Student: The target is a bacterial nuclease.
Target sequence: MLFTLLLAAAVVPNGQTFACTPTRVWDGDGPIWCREGAHVRLAGIAAREIDNSCRPGQPCPRASGPAARDALVRLLGGPRGQTSTGHIRVAGSTMRCVSTGEAKGNRTGAWCSAPGIGDLSCAMIATGTVLRWERYAKGRCRSR
The binder is a nanobody, and residue numbers simply count along each chain as shown.
Starting design: EVQLVESGGGLVQAGGSLRLSCVASGIAVSTHILAWYRQPPGNERDWVATILKDLTFYADSVKGRFTVSRDNAKNTLYLQMNSLEPEDTATYYCWDFDEGIWGQGTLVTVSS

This is the structural model for those sequences.
């Protein structure tokens, strides 16, 4: 009983490195559910919501929310099914992540390096489905 | 130095096909994230397609009509464009994400 409650997401403190083995995805900037317990919001990028809306004050990509989610799912090894709540299951390789601290909804903001891909936020920008969010990108993923 | 040179643009009738080429030098296309963008007259540059390792990604407006690919032996990125529409009229650019380098562009005009 108590061990089930200990599976609630823990925010990884800013600056700490942690492992994320992806198990499911909601939208193109996350959350990504990690087997290790964190719910990762990818740092430095903004995707449309699944309903294609954009939140005020954040970059609004031309690409749809579902297009961004599907791009993320493909980068994480492709879909492995869908939950009853609409999350896309994945079985991605373990990533090495560096926390940027707490994100909304008890999530960990993070820069994650995925095997064979490099930085996942930067790869998402390269797919054209999300925008670089200047305030949070800290000079990363910059075109030269 | 890294260079990207696009070619293959021209005038084509609606419903037609065209293949664009982007010849790279100074990098290996097999190891870089490469993309096609287009800029319609009087508009901002829009993303078209990306190739990342063995994965390809497409804008919704071109999905099913356009195919991005590469030939590692010729160090060339391709964009095969089928079922062209007048709305596809634009200058098409090759982009290397890793270097942050654009080509000079090639113009595609699709007439009614």
């Amino acid at each position: 009983m108590l061990f089930t409650l200990l599976l609630a997401a823990a925010v990884v403190p800013n600056g700490q490195t942690f492992a994320c083995t992806p198990t499911r995805v909601w939208d193109g900037d996350g959350p990504i559910w990690c087997r290790e317990g964190a719910h990762v919001r990818l740092a430095g990028i903004a995707a449309r919501e699944i309903d294609n809306s954009c939140r005020p004050g954040q970059p609004c990509p031309r690409a749809s929310g579902p297009a961004a989610r599907d791009a993320l799912v493909r980068l994480l090894g492709g879909p492995r099914g869908q939950t009853s709540t609409g999350h896309i299951r994945v079985a991605g390789s373990t990533m090495r992540c560096v926390s940027t601290g707490e994100a909304k909804g008890n999530r960990t903001g993070a820069w994650c390096s995925a095997p064979g891909i490099g930085d996942l936020s930067c790869a998402m920008i390269a797919t054209g489905t999300v925008l670089r969010w200047e305030r949070y990108a800290k000079g990363r993923c910059r075109s030269r | 130095e890294v260079q990207l040179v696009e070619s293959g643009g021209g005038l084509v009738q609606a419903g037609g096909s065209l293949r664009l080429s982007c010849v790279a030098s100074g990098i290996a296309v097999s190891t870089h994230i490469l993309a096609w963008y287009r800029q319609p007259p009087g508009n901002e540059r829009d993303w078209v397609a990306t190739i990342l390792k063995d994965l390809t990604f497409y804008a919704d407006s071109v999905k099913g009509r356009f195919t991005v690919s590469r030939d590692n032996a010729k160090n060339t990125l391709y964009l095969q464009m089928n079922s062209l529409e007048p709305e596809d009229t634009a200058t098409y650019y090759c982009w290397d994400f890793d270097e942050g380098i654009w080509g000079q562009g090639t113009l595609v005009t699709v007439s009614s």
Every structure here, and every verdict on binding, is a computed prediction from a modelled interface, not a measurement. The first step is L52I/W95R. Leu52, in CDR2, only grazes the target's Leu75 and Ala123, while Trp95, in CDR3, just reaches the target's Ser143. Does L52I/W95R strengthen how the binder holds onto the target?

Tutor: Yes, the prediction is much stronger binding, so both substitutions are carried forward. Ile52 now sits firmly against Leu75 and Ala123, and Arg95 lightly touches Arg142 and Ser143. Nearby, the binder's Ile33 shifts from Ala126 to Ala123. The fuller nonpolar contact at position 52 may help, but the two changes arrive together, so neither can be given the credit.

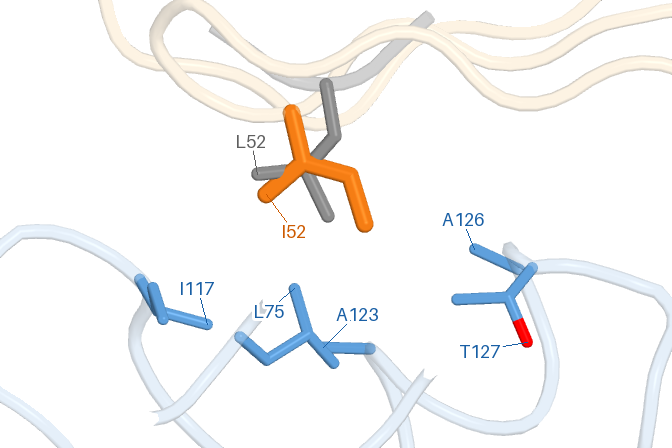
Close-up of L52I, with the old side chain in gray, the new one in orange and the target's Leu75, Ile117, Ala123, Ala126 and Thr127 in blue. The close-ups each come from a single predicted structure, whose polar contacts are dashed; the text counts only contacts that most of the models share.

Student: The next step is L55E/F57E, both in CDR2. In the best design so far, Leu55 lies against the target's Arg74 and Leu75, and Phe57 covers Ala71, Arg74, Leu75 and Thr127. I would like to ask whether this pair is bad news for the binding of the binder.

Tutor: Yes, it's predicted to be very bad news, and the best design so far stands. The model no longer finds a placement it trusts, so there are no new contacts to interpret. A likely reason is that two negatively charged side chains replace nonpolar ones on a largely nonpolar patch. Arg74 is close by, but its positive charge evidently doesn't rescue the pair in the model.

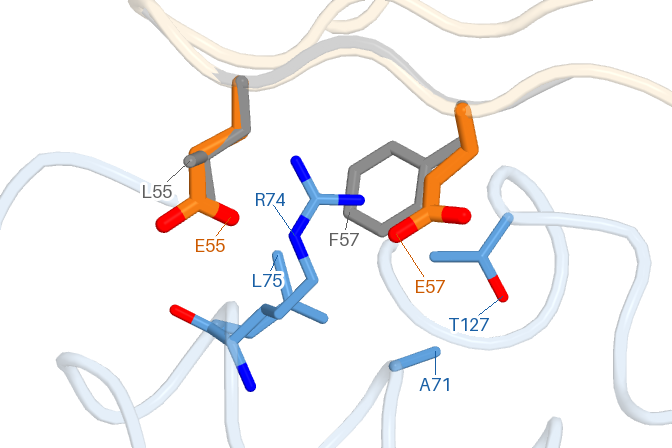
Close-up of L55E and F57E, laid onto the earlier design's pose, with the target's Ala71, Arg74, Leu75 and Thr127.

Student: Now to CDR3, with R95N/F97P. Arg95 lightly touches the target's Arg142 and Ser143, and Phe97 rests against Ile125 and Ala126. Predict the consequence of R95N/F97P for target engagement.

Tutor: Probably weaker engagement, so neither substitution is kept. Asn95 retains only a faint touch on Ser143. Pro97 loses Ile125 altogether and merely brushes Ala126 and Arg142. The smaller, non-aromatic proline probably covers less of the target than phenylalanine did, though this step can't separate its effect from that of Asn95.

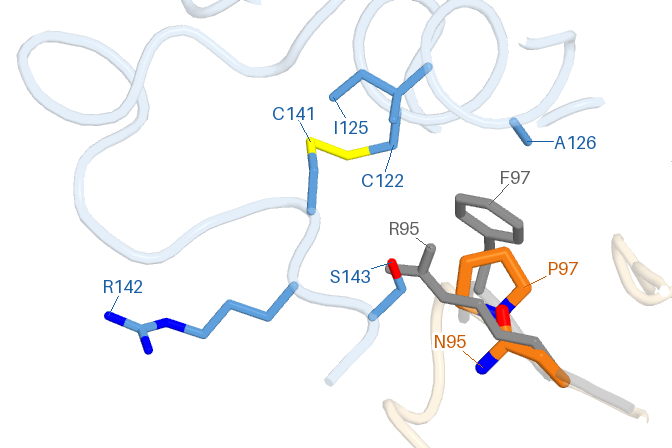
Close-up of R95N and F97P, with the target's Cys122, Ile125, Ala126, Cys141, Arg142 and Ser143.

Student: The next step is a single substitution in CDR1, I33F. Ile33 sits against the target's Ala123. Might the I33F variant be expected to bind the target more poorly?

Tutor: Yes, poorer binding is expected, and Ile33 stays. That is surprising from the contacts alone, because Phe33 reaches more of the target: Ile117 and Ala126 as well as Ala123. Perhaps the larger ring is harder to accommodate here, but the contacts themselves don't show the cost.

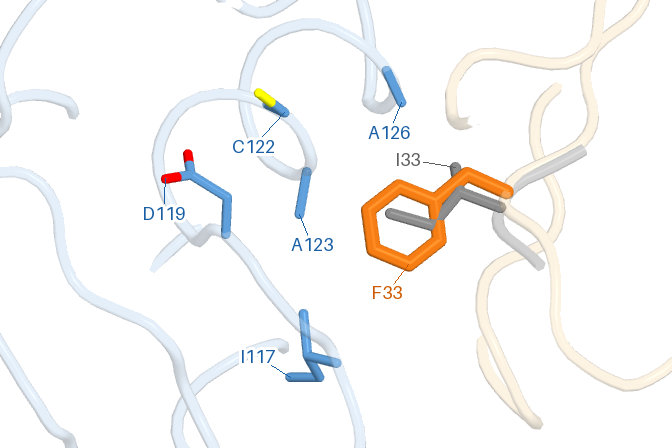
Close-up of I33F, with the target's Ile117, Asp119, Cys122, Ala123 and Ala126.

Student: I52L/R95Q puts leucine back at position 52 and tries glutamine at 95. Ile52 lies against the target's Leu75 and Ala123, and Arg95 lightly touches Arg142 and Ser143. Does I52L/R95Q strengthen how the binder holds onto the target?

Tutor: No, binding is predicted to get much weaker, and the best design so far is unchanged. Leu52 meets the same Leu75 and Ala123, while Gln95 makes only slight contact with Ser143 and Arg144. Around them, Ile33 moves from Ala123 to Ala126, Leu55 loses Arg74, and Phe97 gains Cys122. These modest shifts don't explain so large a drop, and the step can't say which substitution matters more.

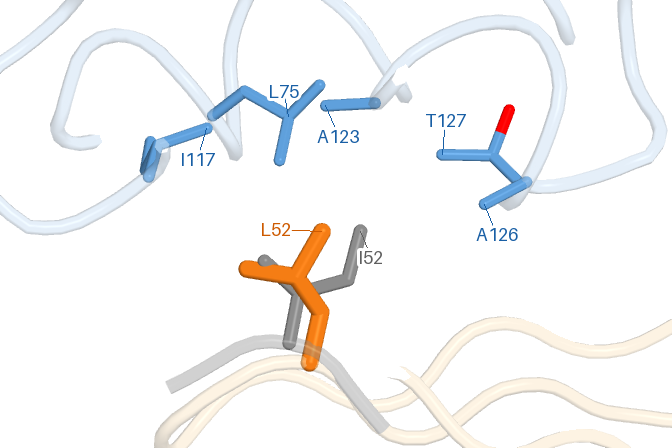
Close-up of I52L, with the target's Leu75, Ile117, Ala123, Ala126 and Thr127.

Student: The next pair spans two loops: L55V in CDR2 and F97Y in CDR3. Leu55 rests on the target's Arg74 and Leu75, and Phe97 on Ile125 and Ala126. Is L55V/F97Y bad news for the binding of the binder?

Tutor: Yes, the prediction is bad news, and both original residues remain. Val55 still meets Arg74 but loses Leu75. Tyr97 still meets Ala126 but loses Ile125. Valine is shorter than leucine, and tyrosine adds a polar hydroxyl to the ring, so either could plausibly weaken a nonpolar contact. The shares can't be divided.

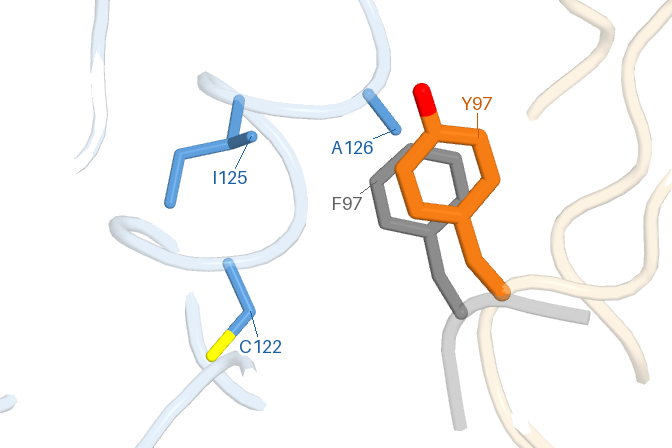
Close-up of F97Y, with the target's Cys122, Ile125 and Ala126.

Student: I52L returns, this time with R95T. As before, Ile52 sits against the target's Leu75 and Ala123, and Arg95 lightly touches Arg142 and Ser143. Predict the consequence of I52L/R95T for target engagement.

Tutor: Probably weaker engagement, though the predicted loss is smaller than with I52L/R95Q. Neither substitution is kept. Leu52 again holds Leu75 and Ala123, while Thr95 has no lasting contact with the target, perhaps because it is much shorter than arginine. With Leu52 present both times, threonine looks more tolerable than glutamine at 95, but the contacts don't make clear why.

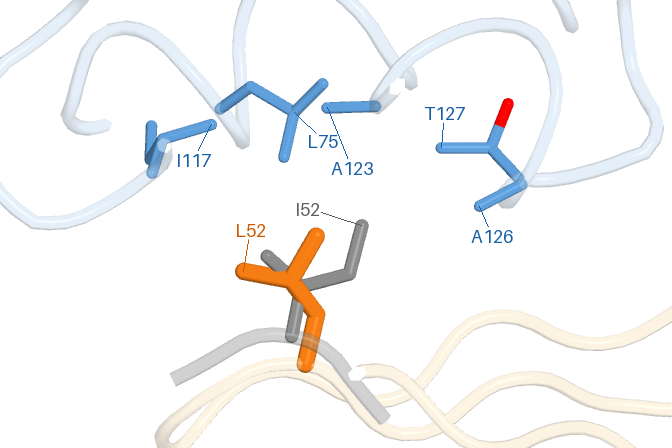
Close-up of I52L, with the target's Leu75, Ile117, Ala123, Ala126 and Thr127.

Student: Next comes F57H, alone. Phe57, in CDR2, covers the target's Ala71, Arg74, Leu75 and Thr127. Might the F57H variant be expected to bind the target more poorly?

Tutor: Yes, much poorer binding is expected, and Phe57 stays. The model again fails to settle on a dependable arrangement, so no new contacts can be read. Histidine is also aromatic, but it is smaller and more polar, which probably suits this patch less well. Because nothing else changes, the predicted loss belongs to this substitution.

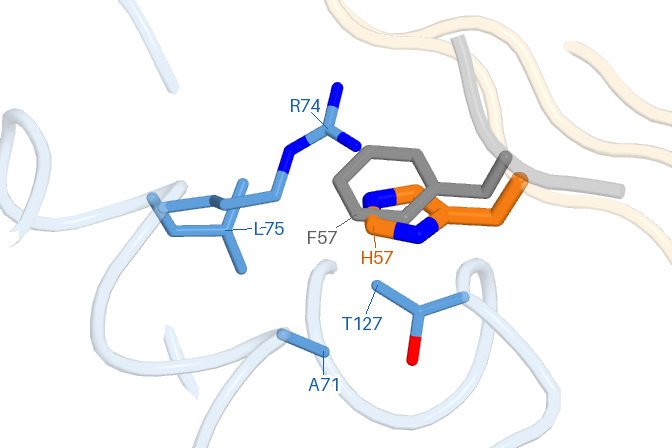
Close-up of F57H, with the target's Ala71, Arg74, Leu75 and Thr127.

Student: F97I is also a single substitution. Phe97, in CDR3, rests against the target's Ile125 and Ala126. Does F97I strengthen how the binder holds onto the target?

Tutor: No, binding is predicted to get weaker, so Phe97 remains. Ile97 keeps Ala126 but gives up Ile125. Isoleucine is nonpolar too, so greasiness alone doesn't seem to be enough; the likely loss is the size and flat face of the aromatic ring.

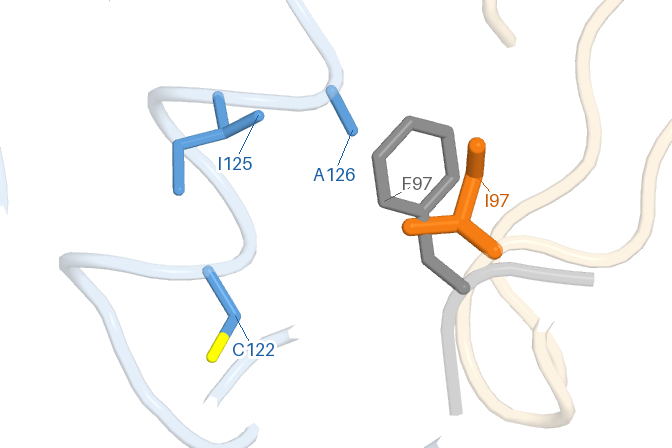
Close-up of F97I, with the target's Cys122, Ile125 and Ala126.

Student: T50E/L55E returns to CDR2. The side chain of Thr50 hydrogen-bonds to the backbone of the target's Ala126 and lies against that residue, while Leu55 rests on Arg74 and Leu75. Is T50E/L55E bad news for the binding of the binder?

Tutor: Yes, very bad news by the prediction, and neither substitution is carried forward. No trustworthy placement emerges, so the new contacts are unknown. Glutamate is larger than threonine and charged, and at 55 it replaces a nonpolar side chain, so a poor match with the surroundings is likely. How much each position contributes stays open.

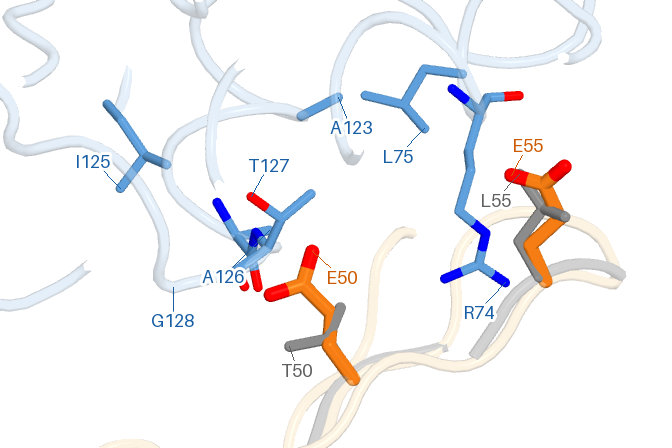
Close-up of T50E and L55E, laid onto the earlier design's pose, with the target's Arg74, Leu75, Ala123, Ile125, Ala126, Thr127 and Gly128.

Student: What about keeping position 55 nonpolar but making it bigger? L55F replaces the Leu55 that lies on the target's Arg74 and Leu75. Predict the consequence of L55F for target engagement.

Tutor: Probably weaker engagement, and Leu55 is retained. Phe55 touches the same Arg74 and Leu75, so the contacts don't account for the loss. Perhaps the bulkier ring simply fits less comfortably than leucine.

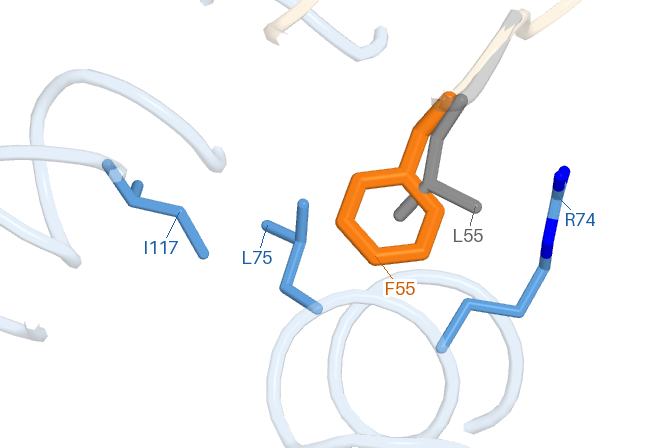
Close-up of L55F, with the target's Arg74, Leu75 and Ile117.

Student: L55T/F97W makes one side chain smaller and the other larger. Leu55 sits on the target's Arg74 and Leu75, and Phe97 on Ile125 and Ala126. Might the L55T/F97W variant be expected to bind the target more poorly?

Tutor: Yes, poorer binding is expected, and both substitutions are dropped. Thr55 keeps Arg74 but loses Leu75. Trp97 keeps Ile125 and Ala126 and adds Ser143. The smaller, more polar threonine may be the weak point, but with both positions changed, tryptophan can't be cleared.

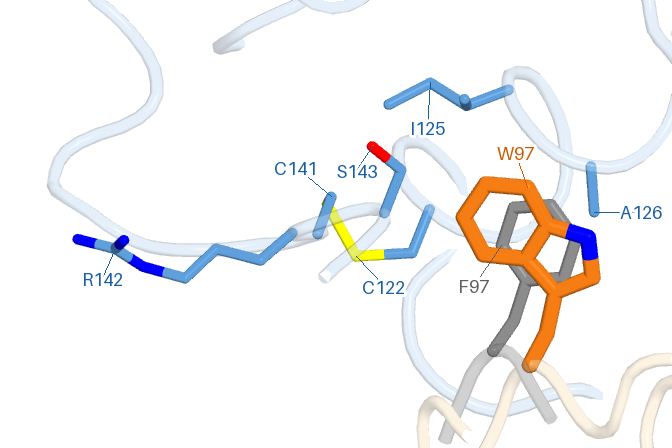
Close-up of F97W, with the target's Cys122, Ile125, Ala126, Cys141, Arg142 and Ser143.

Student: G100W goes further along CDR3. Gly100 has no side chain to offer and only skims the target's Arg142 and Arg144. Does G100W strengthen how the binder holds onto the target?

Tutor: Yes, stronger binding is predicted, and Trp100 joins Ile52 and Arg95 in the best design so far. It lies against Cys122, Cys141, Arg142 and Ser143. The likely reason is size: a broad aromatic side chain covers a surface that glycine left almost bare. As the only substitution, it earns the predicted gain.

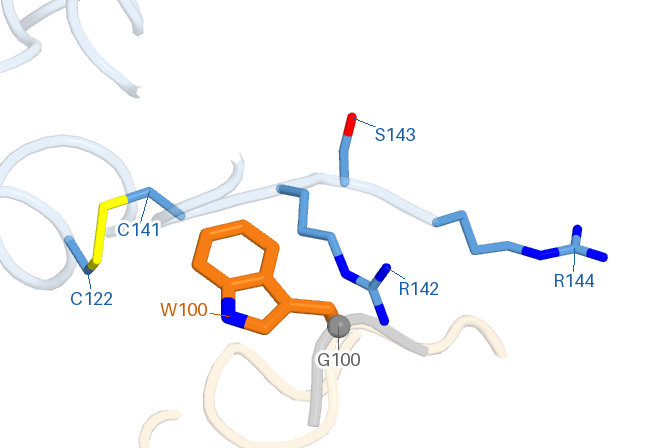
Close-up of G100W, with the target's Cys122, Cys141, Arg142, Ser143 and Arg144.

Student: F97Y/W100Y then puts tyrosine at both CDR3 positions. Phe97 rests on the target's Ile125 and Ala126, and Trp100 on Cys122, Cys141, Arg142 and Ser143. Is F97Y/W100Y bad news for the binding of the binder?

Tutor: Yes, the prediction is bad news, and Phe97 and Trp100 stay. Tyr97 keeps only Ala126, and Tyr100 only Cys141 and Arg142. Arg95 gains side-chain hydrogen bonds to the backbone of Arg142 and Ser143, but Trp47 loses its own to the backbone of Ala126. Tyrosine's smaller ring probably covers less than tryptophan's at 100, though the blame can't be split between the positions.

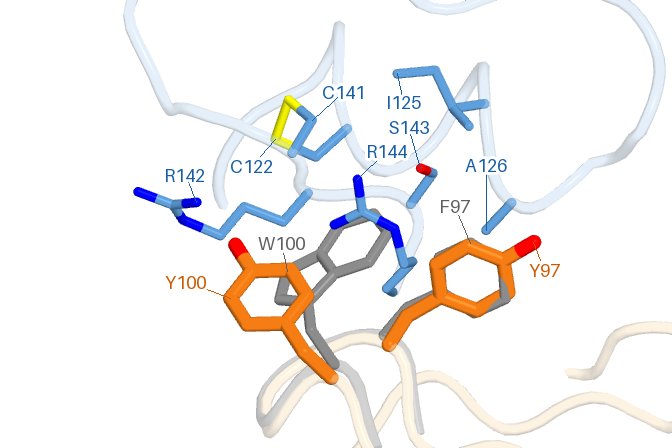
Close-up of F97Y and W100Y, with the target's Cys122, Ile125, Ala126, Cys141, Arg142, Ser143 and Arg144.

Student: L55Q comes next, swapping the Leu55 that lies on the target's Arg74 and Leu75 for a polar side chain. Predict the consequence of L55Q for target engagement.

Tutor: Probably much weaker engagement, so Leu55 stays. Gln55 does form hydrogen bonds with Arg74, to both its backbone and its side chain, but it loses Leu75, and Trp100 loses Ser143. The new polar bonds probably don't repay the lost nonpolar contact.

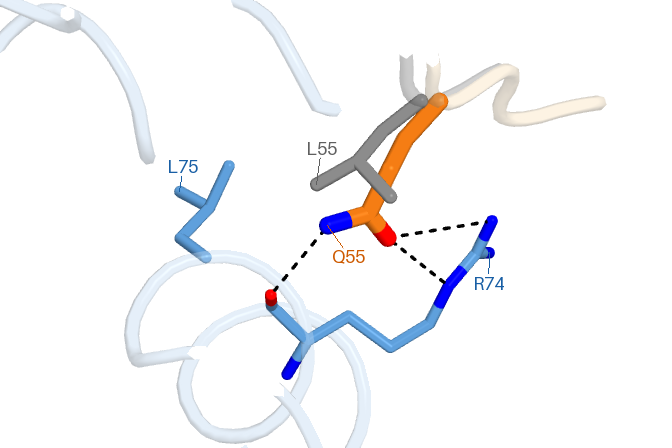
Close-up of L55Q, with the target's Arg74 and Leu75.

Student: Which design is the overall best, then?

Tutor: The one carrying L52I, W95R and G100W, predicted to bind far better than the start.
Final design: EVQLVESGGGLVQAGGSLRLSCVASGIAVSTHILAWYRQPPGNERDWVATIIKDLTFYADSVKGRFTVSRDNAKNTLYLQMNSLEPEDTATYYCRDFDEWIWGQGTLVTVSS

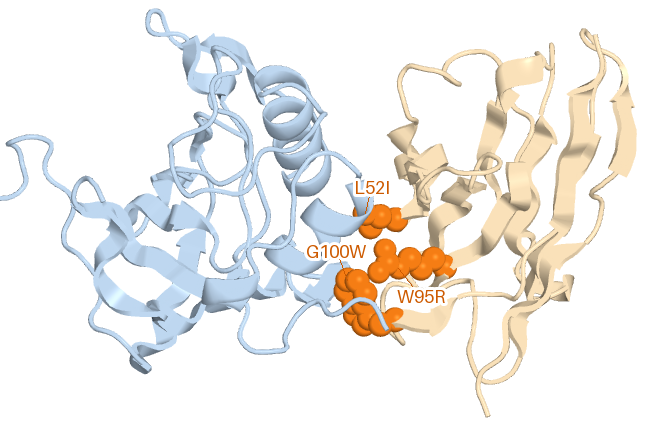
The whole final complex, with the target in pale blue, the binder in pale orange and the side chains that differ from the start as orange spheres.

Student: So what does this target want from a binder?

Tutor: The predictions favor a nonpolar CDR2 surface flanked by aromatic CDR3 side chains. Phe57 belongs over Ala71, Arg74, Leu75 and Thr127; even histidine costs a great deal there. Position 55 wants leucine, since every replacement tried comes out weaker, with phenylalanine and glutamine tested alone. Position 33 prefers isoleucine to phenylalanine.

In CDR3, position 97 wants phenylalanine against Ile125 and Ala126. Isoleucine alone is weaker, while proline, tyrosine and tryptophan were tried only alongside other changes. Position 100 wants a large aromatic: tryptophan clearly beats glycine, and tyrosine looks poorer, though it was tested only with F97Y.

Some preferences are less certain. Ile52 and Arg95 arrived together, and neither was ever reversed alone. Thr50 hydrogen-bonds to the backbone of Ala126, but its only replacement came with L55E. Trp47, which makes a similar bond, Lys53, beside Gly116 and Ile117, and Thr56, whose backbone bonds to Arg74, were never varied.

What to avoid is charge or added polarity at positions 55 and 57, even with Arg74 nearby to tempt it. Nor should extra contacts be trusted by themselves: Phe33 and Gln55 both gain some, and both are predicted to bind worse.